A protein surface that mixes hydrocarbon side chains, exposed backbone and charged groups poses a chemical problem: a partner must cover the nonpolar parts without cutting the polar ones off from hydrogen bonds. Here that surface belongs to hypoxanthine phosphoribosyltransferase, a purine salvage enzyme from Bacteroidota, and the partner is a 68-residue minibinder. All structures and binding effects described here come from prediction rather than measurement.

Target sequence: MAGNELQNVIKVIDKEFEKFISAGEIQQRIKQIATQMNTELAGKNPVFLCVLNGAFFFASDLLKEIEFPCEISFVKVSSYSGMQSTGQAKTLLGLDENLRGRNVVVLEDIVDTGFTMTKLIEMLLEVGAESVKVATLILKPTALKHKVDLHYTGFEVADDFLVGYGLDYNKQGRNYKHIYKLKSA

Starting binder: QEEIEKYFEEILEDFKENYKEMKEFFEQNSDGGPSKKVQERFLKGAQKRYEEIKKAYEEFQKELKENQ

Here is the predicted structure of the unmutated complex.
Amino acid sequence: MAGNELQNVIKVIDKEFEKFISAGEIQQRIKQIATQMNTELAGKNPVFLCVLNGAFFFASDLLKEIEFPCEISFVKVSSYSGMQSTGQAKTLLGLDENLRGRNVVVLEDIVDTGFTMTKLIEMLLEVGAESVKVATLILKPTALKHKVDLHYTGFEVADDFLVGYGLDYNKQGRNYKHIYKLKSA
Amino acid sequence: QEEIEKYFEEILEDFKENYKEMKEFFEQNSDGGPSKKVQERFLKGAQKRYEEIKKAYEEFQKELKENQ
């Protein structure tokens, strides 16, 4: 069938999306972020913590440009807020003593309200991380409702709905190398 | 407790789906993509996390049974 990379407009389920940030722009920005990280994080042996489900697109392309020793791990943040308040919940989510004393860099595909990121940062500090830095490919600054100290930001965008490059609509639309935005009616 | 088990099962399923998506992405992205070495690090890292969470879930279930 036609390759995903050739379409300026794609249909995901019941909605149409138009190309918004090209693969070339994404890769160029990722190289810029990596250059900054190679300067700031060398010698710190950080743990890059990739937030499921879509951040691995960003994370894998980022890590090919990283020139210093580092570790990679994965996390899924639960929406169940009660679990976040217990040490047992942290163990169940895999946020345990492996991160104690570590410099952690959280890799996220998108930060909009900041609520999930704020909770993850709190949990990482509670398990004893030495430092927590955040890198997000996409930030929606006008949607932000919680103060989040973002250390590396790929693109600041309006409150558009996005798919591609790990971003999904109902679990579909992730596997495109461009980022697309929902078309205006 | 049933809510915690539900979230464990959802998390484990999401890890399995994400692992499958990673493999598909790496297999389809041959030009300009991550090296085989980077790919192996991601796949091994994801599988290691899955096993760690699965082990934690099994221990949680064992504790629930012992406390009943």

The binder lays two helices across the site. From the first, F15, M22 and F25 cover a patch formed by target L52, F56, F57 and F74, while D14 pairs with target K76. From the second, F42 lies against target A59, S60, L63, I72 and F74, and R41 and R49 hydrogen-bond to the target's backbone. Each mutant is made from, and compared with, the working design, meaning the best so far. All changes are in the binder.

Q28H+P34N is neither favored nor disfavored by the calculation. Q28 gives up its hydrogen bond to target N175, position 34 leaves target S60, and neither replacement finds a steady partner. New packing of V38 on target L63 and K64 may compensate. The starting binder remains the working design.

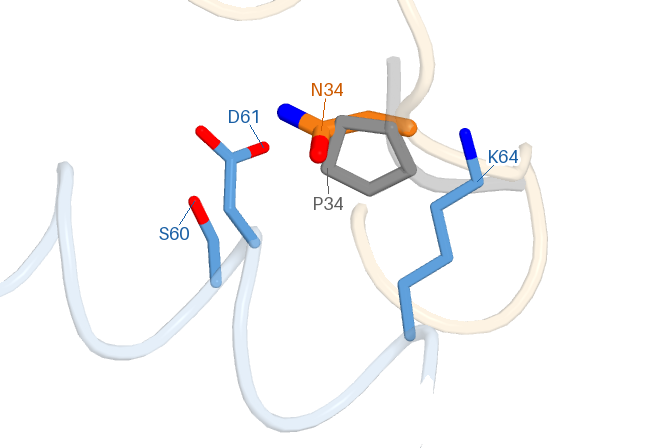
P34N near target S60, D61 and K64, with the old side chain gray, the new one orange and the target's residues blue. Here and below, any dashes link polar atoms that lie close in one sampled model; the description keeps to bonds found in a majority of the models.

The calculation favors Y7E+P34K, which becomes the working design. E7 retains the tyrosine's packing on target Y80 and M83 and adds a hydrogen bond to target S78. The long side chain of K34 lies along target K64 and bonds to its backbone. Both ends of the interface thus acquire polar attachments, and either could account for the gain.

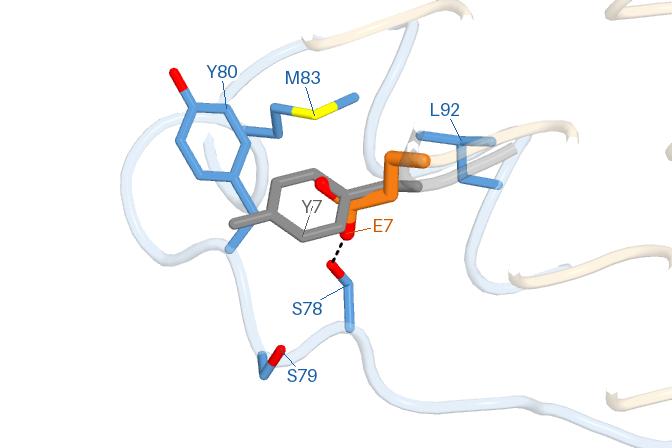
Y7E beside target S78, Y80 and M83.

F15Y+F42M is favored and carried forward. In the working design F15 packs only on target L52, whereas Y15 also reaches target F74, V75 and K76 and hydrogen-bonds to the K76 backbone. M42 loses target L63 but keeps the phenylalanine's other neighbors. A hydroxyl that anchors the ring and a flexible chain that adapts to an uneven surface are both plausible benefits.

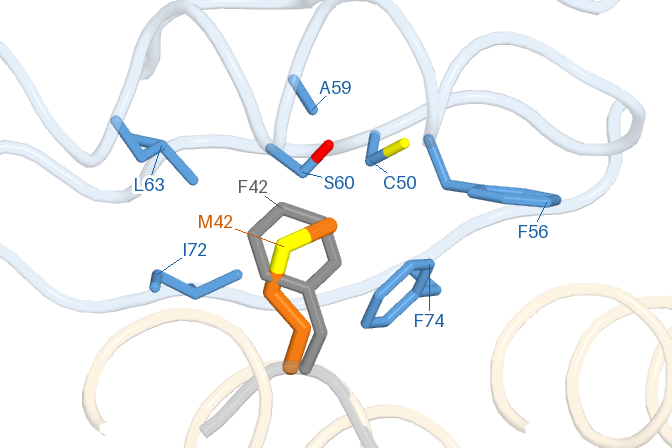
F42M among target F56, A59, S60, L63, I72 and F74.

With Q28Y+M42I, the calculation disfavors the mutant. I42 picks up target L63 but loses target F56, A59 and I72, suggesting that a shorter, branched chain cannot span what methionine does. Y28 makes no lasting contact, though Q28 only grazes target N175 to begin with.

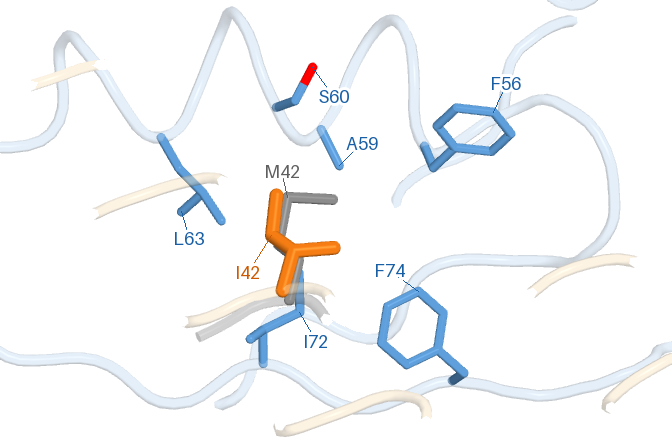
M42I against target F56, A59, S60, L63, I72 and F74.

D14Q+F26K is disfavored. Q14 still meets target K76, but a neutral hydrogen bond replaces the salt bridge. K26 abandons the packing of F26 on target S60 and gains nothing in return. Either loss could be responsible.

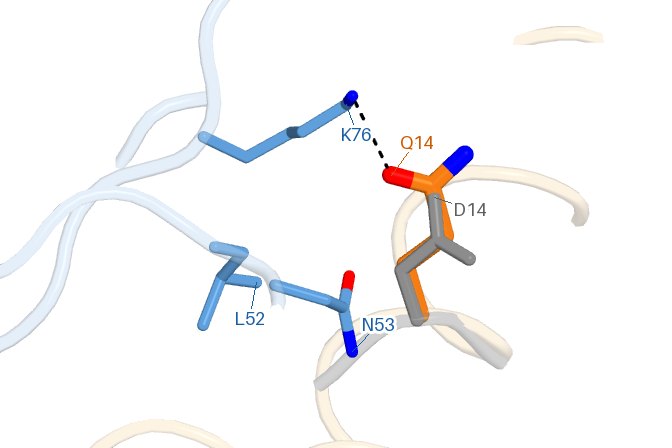
D14Q beside target L52, N53 and K76.

The calculation strongly disfavors Y15K+V38A, and no reliable bound arrangement emerges. In the working design Y15 covers target L52, F74, V75 and K76, and V38 rests on target L63 and K64. Lysine would put a positive charge on a nonpolar patch next to another lysine, while alanine would thin the packing of the second helix.

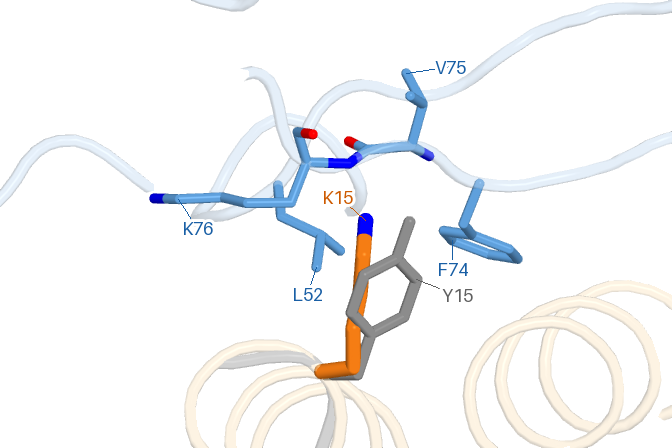
Y15K laid onto the earlier design's pose, with target L52, F74, V75 and K76.

N18Q+F26V+G45Y is heavily disfavored. Q18 adds target F74 to the asparagine's contact with target L52, but V26 loses target S60. Where G45 only brushes target I72 and F74, Y45 sets a large ring against I72. Because Y15 loses target F74 and D14 loses its packing on target K76, that ring may be shifting the binder on the surface.

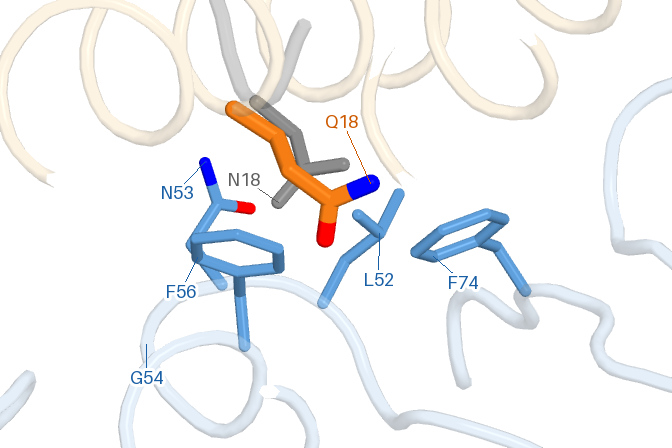
N18Q near target L52, N53, F56 and F74.

For M22D+R41Q the result is strongly unfavorable, with no dependable complex predicted. M22 normally lies on target F56 and F74, where a carboxylate would probably shed water without finding a partner. Glutamine may also be too short to reproduce the hydrogen bond from R41 to the backbone of target C70.

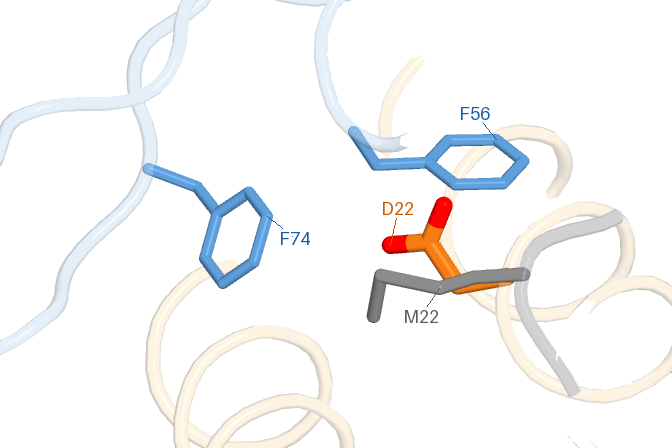
M22D laid onto the earlier design's pose, beside target F56 and F74.

D14H+F60D leaves the calculation essentially unmoved and is not retained. H14 gives up the salt bridge to target K76 but still packs there and hydrogen-bonds to target N53. D60 turns a glancing contact with target Q88 into a hydrogen bond. The salt bridge therefore seems replaceable, at least when other polar contacts appear.

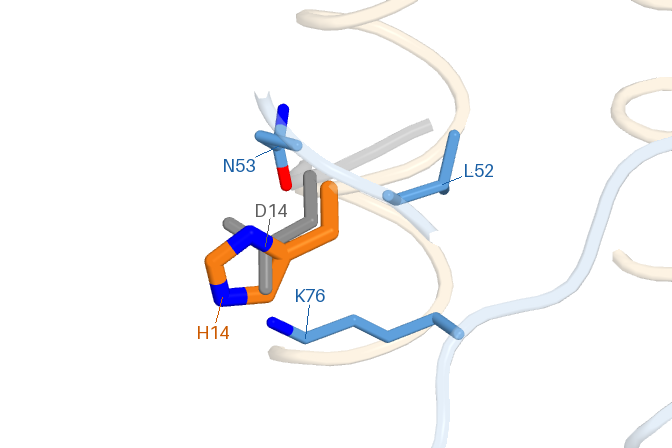
D14H among target L52, N53 and K76.

R41V+R49Y+F60R is sharply disfavored by the calculation. V41 cannot bond to the backbone of target C70 and scarcely reaches target I72. Y49 keeps the arginine's packing and its bond to the backbone of target G94, but loses the bond to target F74. R60, like F60, hardly engages the target. Lost backbone anchoring along the second helix is a likely cause.

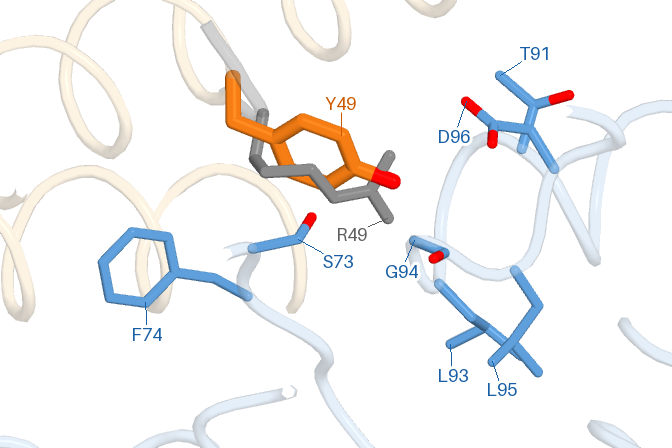
R49Y beside target F74, L93, G94 and D96.

The calculation favors N18Q+G45A, making it the working design. Longer by a methylene, Q18 extends from target L52 to F56 and F74. The methyl of A45 packs on target I72 and F74, and alanine generally stabilizes a helix better than glycine. Y15 moves its hydrogen bond to the backbone of target F74. Since N18Q appears here too, the earlier penalty of N18Q+F26V+G45Y probably lies with its other changes.

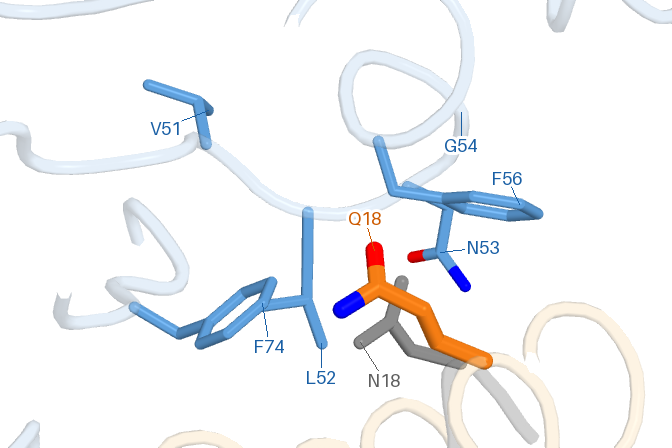
N18Q against target L52, F56 and F74.

E7H+F8V makes little difference to the calculation, so the working design stands. H7 loses target S78 but stays on target Y80, and V8 still reaches target L92, as F8 does. This end of the first helix appears tolerant, and the hydrogen bond from E7 looks dispensable.

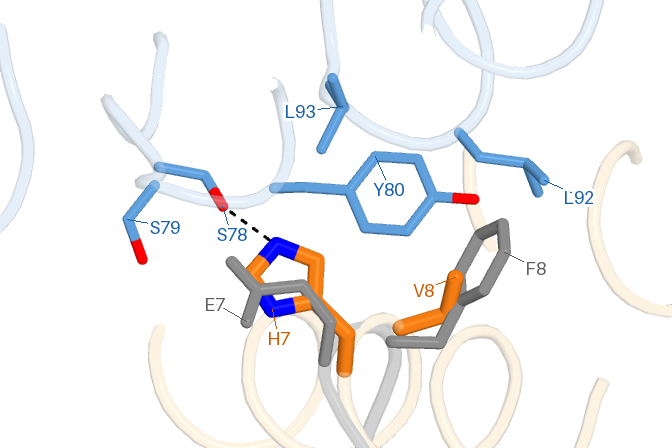
E7H and F8V near target S78, Y80 and L92.

I4L+E51K+F60L is effectively neutral and is set aside. L4 packs on target Y80 just as its isomer does. Positions 51 and 60 have no steady contact with the target before or after, which is consistent with their tolerating a charge reversal and a smaller side chain.

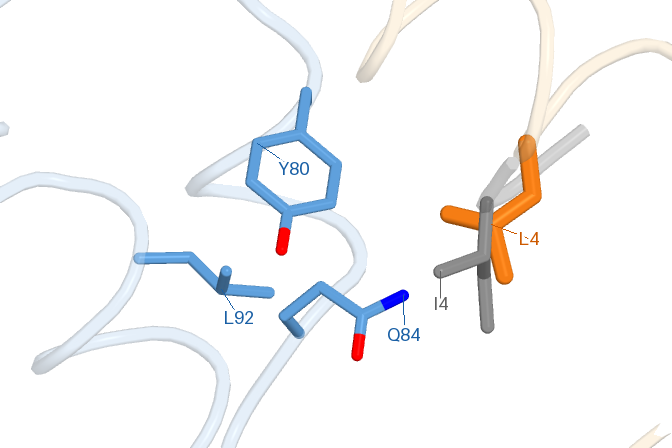
I4L near target Y80, Q84 and L92.

Y15K+Q18H+E52R is strongly disfavored, and the calculation yields no trustworthy placement. The changes remove both Y15 and Q18 from target L52 and F74, whereas E52 has no stable contact to lose. Y15K has now accompanied the same collapse with different companions, making it the leading suspect, although it is never tested alone.

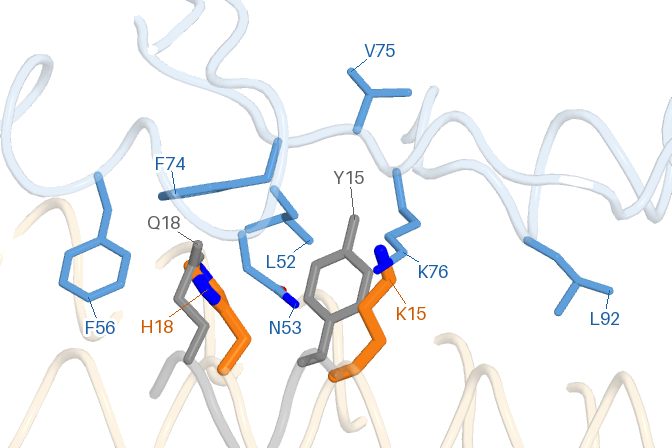
Q18H and Y15K near target L52, F56, F74 and K76.

A46N+R49Q+E52K is favored by the calculation and becomes the working design. N46 stays on target F74, as alanine does. Q49 keeps the arginine's bond to the backbone of target F74 and adds one to that of G94, so a neutral amide can serve here. Unlike the uninvolved E52, K52 packs on target G94 and forms a salt bridge with target D96. Better charge complementarity may explain part of the gain.

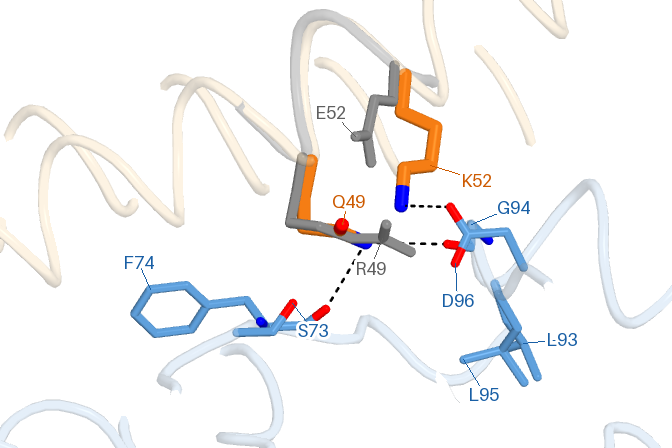
R49Q and E52K beside target F74, G94 and D96.

The calculation disfavors M22G+N46W. Glycine removes the side chain that covers target F56 and F74, and the nearby E21 and F25 also lose their packing on F56. W46 contacts only target F74, as asparagine does, so its bulk apparently fails to make up for the gap. Glycine may weaken the helix as well.

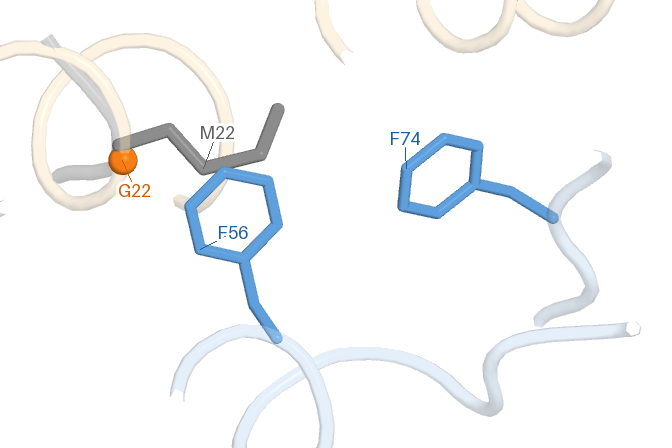
M22G beside target F56 and F74.

Q18M+M42E+Q49F is disfavored by a wide margin. M18 trades target F74 for N53. E42 hydrogen-bonds to target S60 but loses target A59 and F74 and brings a charge onto a largely nonpolar surface. F49 still packs on target F74 but cannot form the glutamine's bonds to the backbone. Y15 and M22 also leave F74, and new polar contacts elsewhere evidently do not offset this retreat from the center.

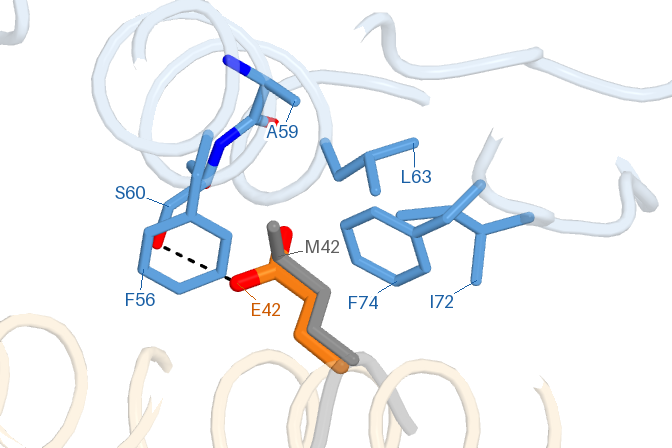
M42E among target F56, A59, S60, I72 and F74.

The best design overall combines Y7E+P34K, F15Y+F42M, N18Q+G45A and A46N+R49Q+E52K. The calculation strongly favors it over the starting binder and predicts its interface with confidence.

Final binder: QEEIEKEFEEILEDYKEQYKEMKEFFEQNSDGGKSKKVQERMLKANQKQYEKIKKAYEEFQKELKENQ

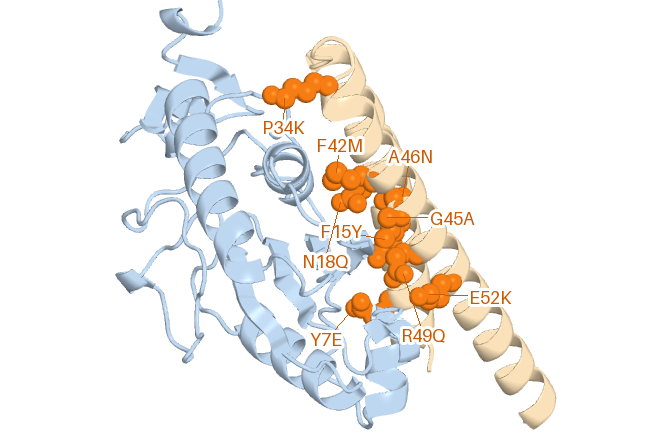
The final complex, with the target pale blue, the binder pale orange and the side chains that differ from the start as orange spheres.

For this target, the predictions favor close, uncharged coverage of the patch around target L52, F56, I72 and F74. On the binder, that means tyrosine at 15, glutamine at 18, flexible nonpolar side chains such as methionine at 22 and 42, and a small residue such as alanine at 45. They also favor side chains that hydrogen-bond to the target's exposed backbone: R41 to target C70, Y15 to target F74, and Q49 to target F74 and G94. Complementary charges suit the rim, where binder K34 and K52 meet target E65 and D96, while binder positions 4, 7, 8, 51 and 60 accept some variation.

Because the changes come in groups, the warnings are inferences. The predictions argue against a charge at binder position 15, 22 or 42, glycine at 22, a shorter branched chain at 42 and a bulky ring at 45. They likewise argue against shortening R41 or placing an aromatic residue at 49, which can cost the second helix its hydrogen bonds to the target's backbone.